A binder for this site on a rhodanese-like domain-containing protein from Thermoprotei faces a chemically mixed surface. Helix, strand and loops place aliphatic side chains next to charged and polar groups, and covering the former pays only if the latter find partners to replace the water they lose. The binder here is a nanobody, altered in steps that each start from the best design so far, the baseline. The structures are modeled, so every effect on binding is a prediction rather than a measurement.

Target sequence: MLIFYPLDLNNIWCYIMSSYIELWDAREVLDLISKGALIIDVRLEAAYAKEHIPGAINIPLKNLEERIEELPRDKPIIVYCTNVDCETSHMAALKLASLGFKNIYRFRPGVKGWEAQGQPVEKSL

Starting nanobody: QVQLVESGGALVQPGGSLRLSCAASGFTVRLYVMRWYRQAPGKEREWVAGMVPGTGTTSYEDSVKGRFTISRDDARNTVYLQMNSLKPEDTAVYYCNVLKGREYWGQGTQVTVSS

Here is the predicted structure of the unmutated complex.
């Protein structure tokens, strides 16, 4: 993701890549959580209730901005959704960056990749 | 209902040791990431140590590495923080924390390191 820093004089643009860092390995997720990170499932409540990464907080993308005060600014935030094809977590990470969060991670494989990597899932039903 | 109760905080001299306990109820500590935080007077709460579920791999904030050890007793559903070689800068209220749909915190236990 490109972040624009428009310099008003001489129209010089500085492009800084990476609004967030992609994670692919569940062990990296666990390591970050052990160090204080929060993990956010950005799917709808019904999907979260059926299965989610243990410990995950459910904040659907559509509610993210209205619930932003629930999230600390000084901790790493990991977002995920269903699988590698799910763009919802990409959009959530971009939304968090636009709201001023600086330490954002996206677990690209989602809950399905988490499970495929041999990790347990939790239900809320 | 999730509940965390810390204990073991005390006044201790520099170089001393303490073991903090966090008795948990309403969930199984082995299944979640368990964390210790501390808050010194006038400062924000800071992360100290964490332990992943299952295997129990541990992580520590740099200033406590080699001095503090987080551990877990699955039979008692309790997490510990063994604190050795204590320094005045370790003075704080220590909190146990779990992430389970939201953050849960205990009430904290006061550790004071002073001559």
């Amino acid at each position: 993701m490109l972040i624009f820093y428009p310099l008003d004089l001489n129209n010089i643009w500085c492009y800084i890549m990476s609004s967030y860092i992609e994670l692919w390995d569940a062990r990296e997720v666990l390591d970050l959580i052990s160090k204080g990170a929060l993990i956010i499932d950005v799917r709808l409540e019904a999907a979260y209730a059926k299965e989610h990464i243990p410990g995950a907080i459910n904040i659907p993308l559509k509610n993210l901005e209205e619930r932003i005060e629930e999230l600390p600014r000084d901790k790493p935030i990991i977002v995920y959704c269903t699988n590698v094809d799910c763009e919802t977590s990409h959009m959530a990470a971009l939304k968090l960056a636009s709201l001023g969060f600086k330490n954002i991670y996206r677990f690209r494989p989602g809950v399905k990749g988490w499970e495929a990597q041999g990790q347990p899932v939790e239900k809320s039903l | 209902q999730v509940q965390l109760v810390e204990s073991g905080g005390a006044l201790v001299q520099p170089g001393g040791s303490l073991r903090l306990s966090c008795a948990a109820s309403g969930f199984t500590v082995r299944l979640y990431v368990m964390r210790w935080y501390r808050q010194a007077p006038g400062k924000e709460r800071e992360w100290v140590a964490g332990m992943v579920p299952g295997t129990g791999t541990t992580s520590y904030e740099d200033s406590v590495k080699g001095r503090f050890t987080i551990s877990r007793d699955d039979a008692r559903n309790t997490v510990y923080l063994q604190m050795n070689s204590l320094k005045p800068e370790d003075t704080a209220v220590y909190y146990c924390n779990v992430l389970k749909g939201r953050e849960y915190w205990g009430q904290g236990t006061q550790v004071t390191v002073s001559s």

Residues are numbered sequentially along each chain, without an antibody numbering scheme. At the outset, the nanobody's CDR1, CDR2 and framework W47 meet the target's helix and adjoining loop from L30 to A37, while CDR3 lies against target L38, G55, I57 and K75.

## Step 1: G101 and R102

The paired CDR3 swaps G101->D and R102->P are predicted to diminish binding sharply. Both original residues graze target I57, and the glycine also skirts Y48, G55 and A56. The variant has no reliable placement on the target. Replacing a flexible glycine and adding a rigid proline may distort the loop, though the effects cannot be separated. The starting design remains the baseline.

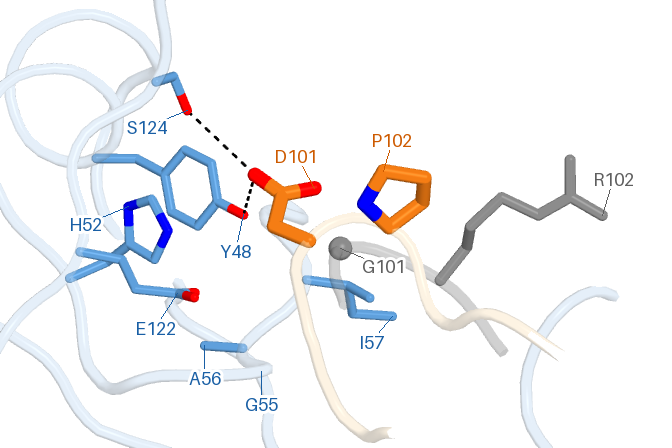
G101->D and R102->P near target Y48, G55, A56 and I57, with old side chains in gray, new ones in orange and target residues in blue. Each close-up shows one of several predicted models, with close polar atoms joined by dashes; the text follows the consensus of the predictions, so the two can differ.

## Step 2: R35

In CDR1, R35->W is predicted to diminish binding greatly. The arginine hydrogen-bonds to the backbone of target I33, G36 and A37, where the helix gives way to a loop. Helix ends typically expose carbonyl oxygens, which suit the spread of donors on a guanidinium group. A rigid indole probably cannot reproduce that arrangement, and no dependable complex emerges. Arginine stays.

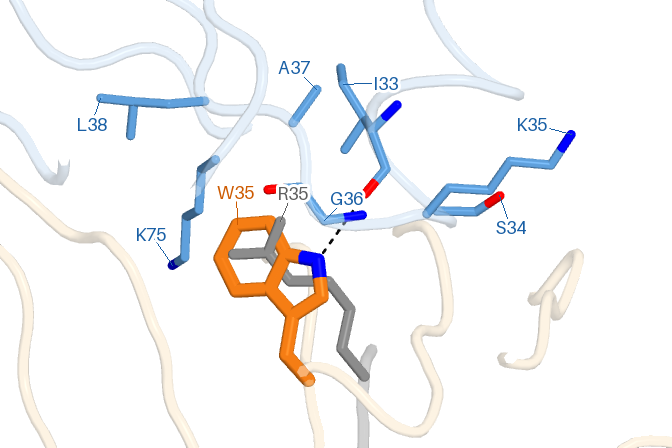
R35->W beside target I33, S34, G36 and A37.

## Step 3: Y32 and S59

Together, Y32->L in CDR1 and S59->Y in CDR2 are predicted to boost binding. Binder position 32 gives up its hydrogen bond and packing with target E122 for a nonpolar contact with P54. At position 59, serine donates or accepts a hydrogen bond with target S34 and touches K35; tyrosine instead bonds to D31 and lies along D31, S34 and K35. Broader coverage of the helix may help, but neither swap is tested alone. Both enter the baseline, even though binder R35 now sits near the like charge of target K75.

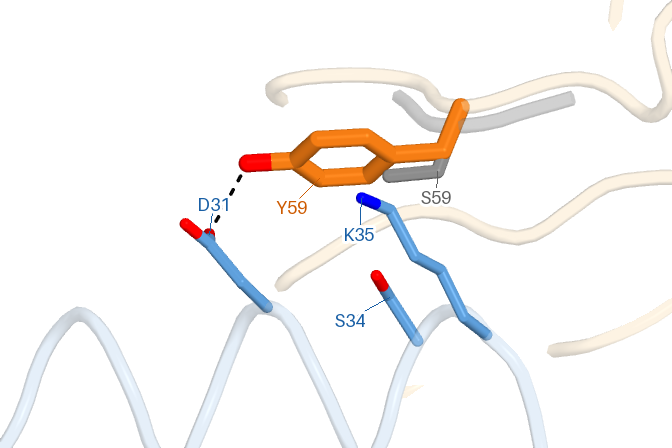
S59->Y with target D31, S34 and K35.

## Step 4: G50 and L99

Combining G50->S in CDR2 with L99->Y in CDR3 is predicted to diminish binding severely. The glycine lies at the edge of contact with target S34, and the leucine nestles against target L38, G55 and I57. Either larger side chain could crowd the interface, but the variant adopts no trustworthy pose that would show which. Neither is kept.

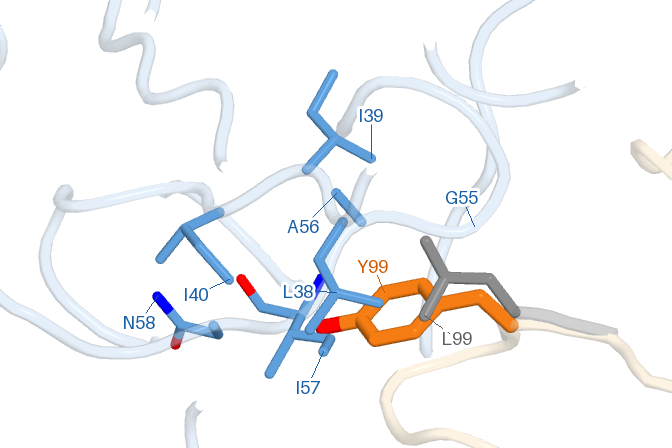
L99->Y, laid onto the earlier design's pose, near target L38, G55 and I57.

## Step 5: R35 and V52

With R35->Y in CDR1 and V52->R in CDR2, predicted binding is greatly diminished. Tyrosine lacks the array of donors that arginine offers the target backbone, and the second swap puts a charge where valine rests on the nonpolar target L30. Either could be costly, and the bound geometry becomes uncertain. The baseline is unchanged.

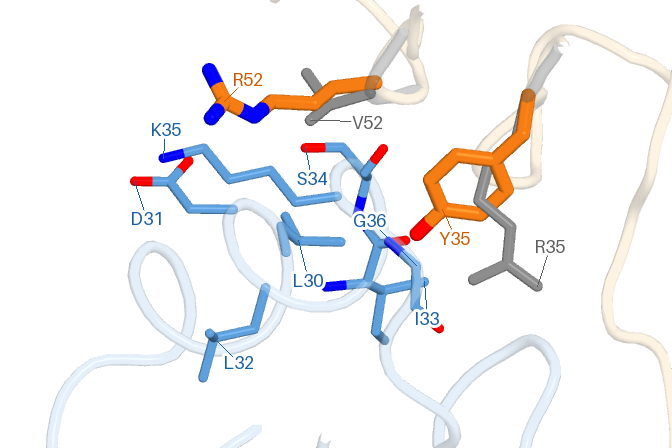
R35->Y and V52->R, superimposed on the earlier design's pose, with target residues L30 through G36.

## Step 6: Y59

The CDR2 swap Y59->L is predicted to diminish binding markedly. Leucine cannot make the tyrosine's hydrogen bond to target D31, and it offers only hydrocarbon to the polar patch of D31, S34 and K35. No convincing complex results. Since serine and tyrosine both support an interface, hydrogen bonding may matter more here than size. Tyrosine is retained.

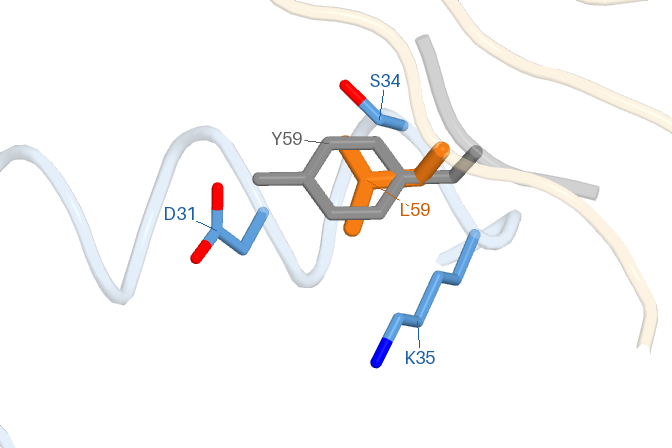
Y59->L beside target D31, S34 and K35.

## Step 7: V29

V29->F, in CDR1, is predicted to boost binding substantially. Neither residue makes a lasting contact with the target, so direct contacts do not explain the gain. Elsewhere, binder L31 comes to rest on target P120, while binder P53 leaves target L30. The phenylalanine may reshape or support CDR1 from within, although that is an inference. F29 joins the baseline.

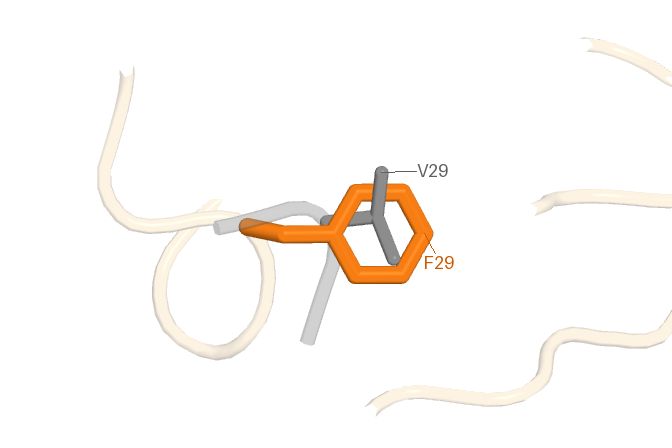
V29->F, with no target residue close enough to be drawn.

## Step 8: R35 and E103

Making R35->K in CDR1 alongside E103->A in CDR3 is predicted to diminish binding heavily. Lysine keeps the positive charge but lacks the planar group that spans the backbone of target I33, G36 and A37. Alanine cannot form the glutamate's salt bridge to target K75 and offers less surface to L38. The variant cannot be placed with confidence, and the loss cannot be assigned to either swap. Both are dropped.

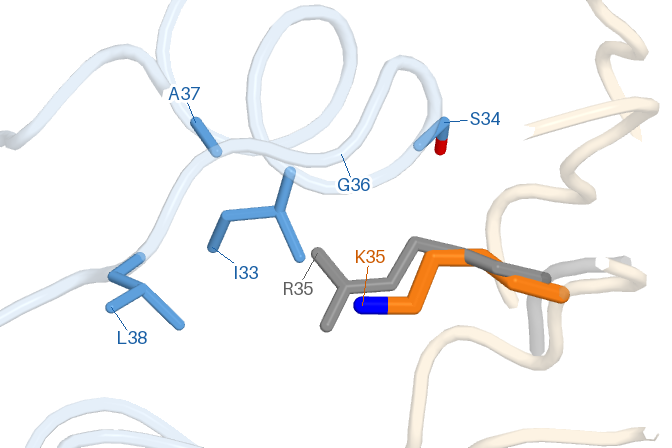
R35->K near target I33, S34, G36, A37 and L38.

## Step 9: Y59

A boost in binding is predicted for Y59->H in CDR2. Histidine still lies against target D31 and K35, but its hydrogen bond goes to S34 instead of D31. It thus combines a ring, as tyrosine has, with the partner used by the original serine, which may suit this polar helix face better. H59 is carried forward.

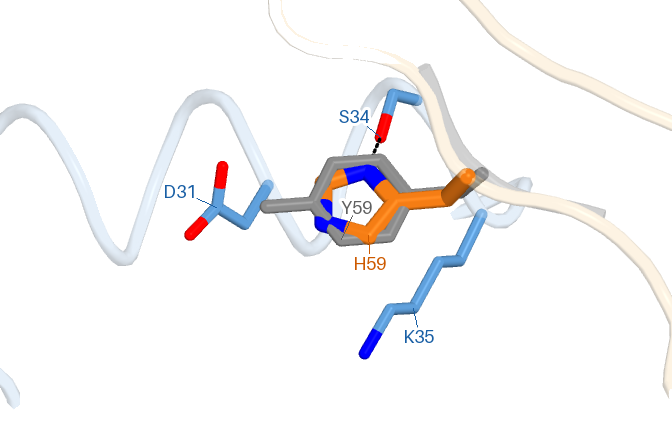
Y59->H with target D31, S34 and K35.

## Step 10: G50

G50->Q in CDR2 is predicted to diminish binding steeply. The glycine only brushes target S34, but binder V33, R35, W47 and H59 all engage that same serine. A glutamine probably finds little room among them, and the variant has no well-defined binding mode. Glycine remains.

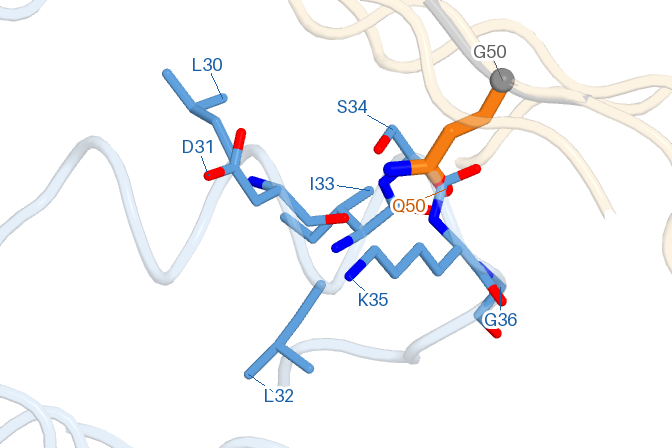
G50->Q, laid onto the earlier design's pose, with target residues L30 through G36.

## Step 11: G50

At the same position, G50->M is also predicted to diminish binding greatly. Methionine is flexible and nonpolar, yet putting it in place of the glycine near target S34 again leaves no credible pose. This points toward bulk rather than polarity as the difficulty, and the baseline stands.

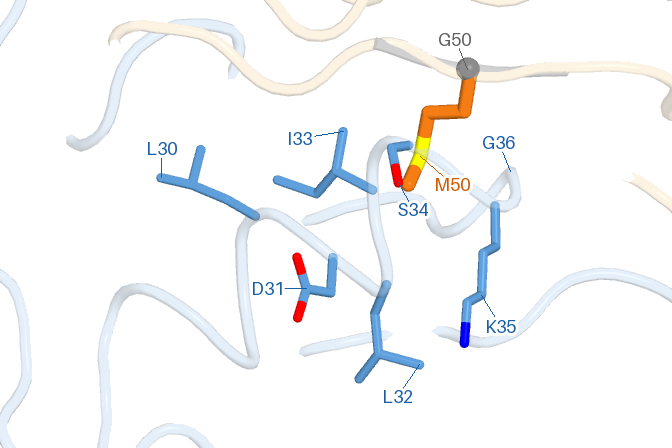
G50->M, overlaid on the earlier design's pose, with target residues L30 through G36.

## Step 12: L31 and E103

The swaps L31->E in CDR1 and E103->D in CDR3 are predicted to diminish binding by a wide margin. Binder E31 still touches target P120, but brings a carboxylate to a nonpolar ring. The shorter D103 keeps the salt bridge to target K75 and loses contact with L38, while binder H59 shifts its hydrogen bond from target S34 to D31. Poorer nonpolar packing at either swapped position could be responsible. Neither swap is adopted.

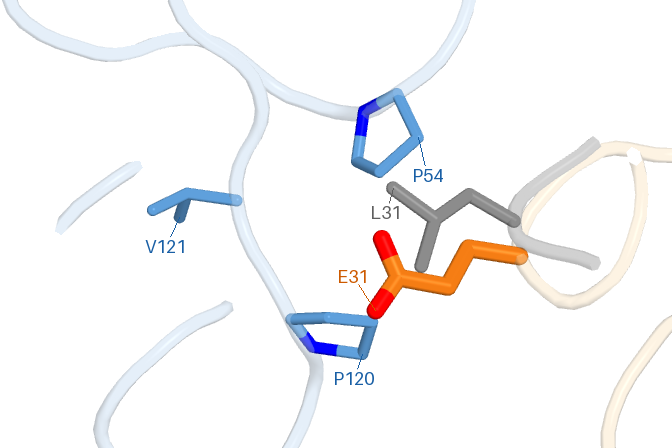
L31->E near target P54, P120 and V121.

## Step 13: G101

With G101->W in CDR3, binding is predicted to diminish sharply. In the current baseline, the glycine forms a main-chain hydrogen bond with the backbone of target G55. Tryptophan loses it and makes only glancing contact with target Y48, A56 and I57; binder H59 also switches from target S34 to D31. Glycine probably permits a close backbone approach that the large ring prevents, and it is kept.

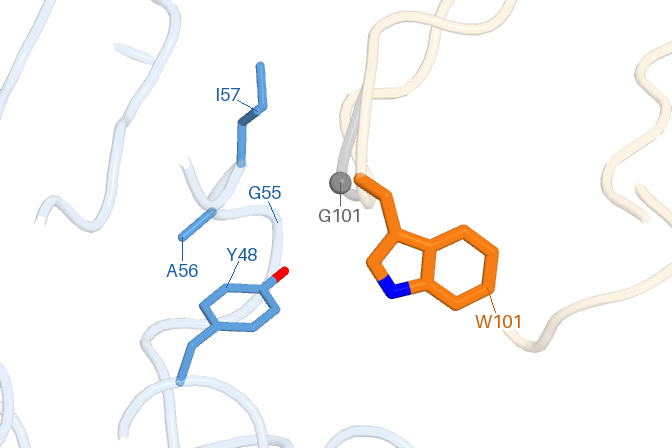
G101->W beside target Y48, G55, A56 and I57.

## Step 14: V33

The CDR1 swap V33->N is predicted to diminish binding. Asparagine preserves the valine's contacts with target I33 and S34 and even adds a hydrogen bond to the backbone of L30. Meanwhile, binder L31 gains contact with target P54, binder R35 approaches the positive target K75, and binder H59 trades its bond to target S34 for one to D31. The added bond may not repay the cost of stripping water from an amide beside an isoleucine. Valine stays.

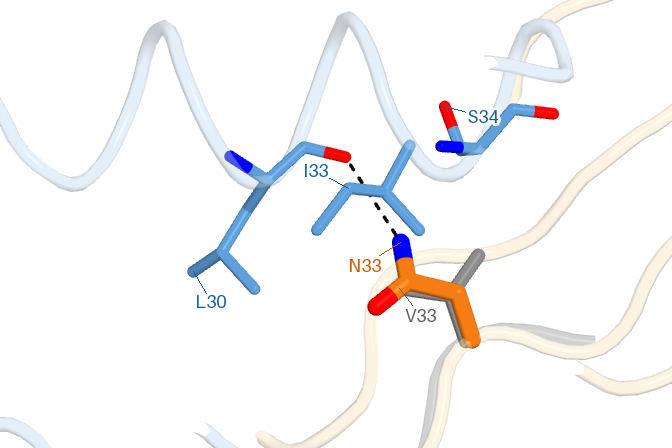
V33->N with target L30, I33 and S34.

## Step 15: R35 and T57

R35->H in CDR1, paired with T57->Y in CDR2, is predicted to diminish binding strongly. Histidine bonds to the backbone of target I33 but no longer to G36 or A37. Binder T57 has only marginal contact with target D31, and Y57 finds no steady partner. Binder W47 also loses its hydrogen bond and packing with target S34. New bonds from binder Y37 to target K75 and from binder H59 to target D31 evidently do not compensate. The thinner network at the helix end is a plausible cause, though it is not isolated here, and both swaps are discarded.

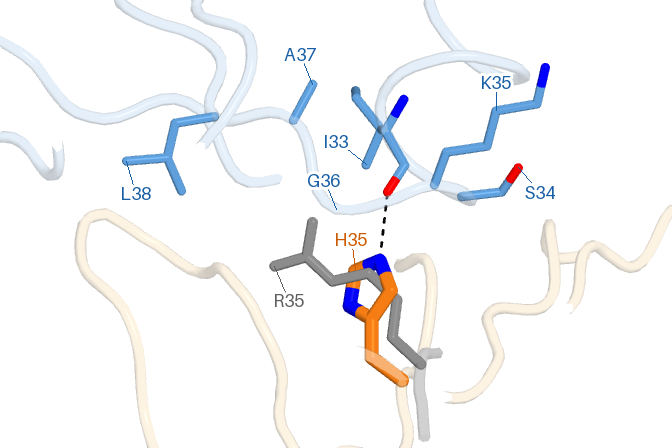
R35->H near target I33, S34, G36 and A37.

## Step 16: G50

G50->E in CDR2 is predicted to diminish binding severely. Glutamate adds bulk and charge where glycine just reaches target S34, and the complex is left without a reliable geometry. Because neutral glutamine and methionine fare similarly, crowding is the simplest shared explanation. The baseline keeps glycine.

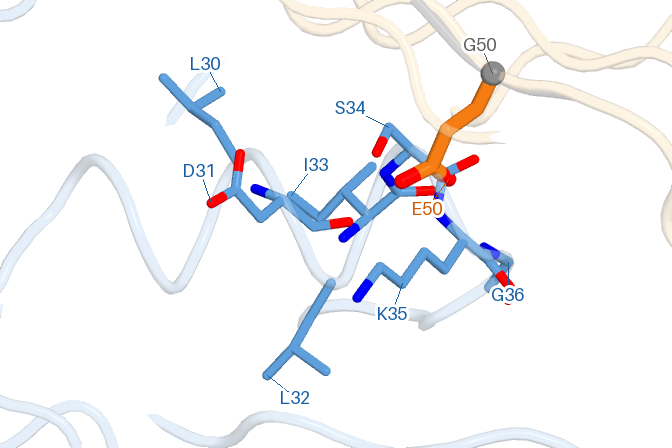
G50->E, laid onto the earlier design's pose, with target residues L30 through G36.

## The resulting design

The best design carries V29->F, Y32->L and S59->H, the last reached by way of tyrosine. Together they are predicted to boost binding greatly over the start, and the interface is modeled with confidence.

Final nanobody: QVQLVESGGALVQPGGSLRLSCAASGFTFRLLVMRWYRQAPGKEREWVAGMVPGTGTTHYEDSVKGRFTISRDDARNTVYLQMNSLKPEDTAVYYCNVLKGREYWGQGTQVTVSS

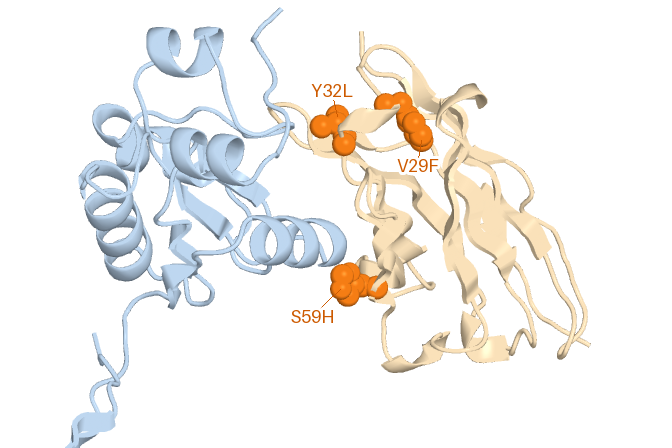
The whole final complex, with the target in pale blue, the binder in pale orange and side chains that differ from the start as orange spheres.

## What the predictions favor

The predictions favor a binder that fits closely around the end of the target's helix. Arginine at binder position 35 supplies donors to the backbone of target I33, G36 and A37, with binder W47 bonding to the backbone of S34. Position 59 is best served by a hydrogen-bonding side chain, with histidine leading those tried. Compact nonpolar valines at 33 and 52 cover target I33 and L30.

Around this core, binder leucines 31 and 32 meet target P120 and P54, and phenylalanine is favored at 29 despite having no steady target contact. In CDR3, L99 covers target L38 and I57, G101 bonds to the backbone of target G55, and K100 and E103 form salt bridges with target E122 and K75, respectively. The preferences at binder positions 31, 32, 52, 99 and 103 are less certain because they rest on paired swaps, and K100 is never varied.

The predictions disfavor replacing binder R35, adding bulk at G50 or G101, placing a purely aliphatic side chain at 59 or putting an amide at 33. On this surface, an extra hydrogen bond or a larger side chain appears to help only where there is room for it and the surrounding polarity matches.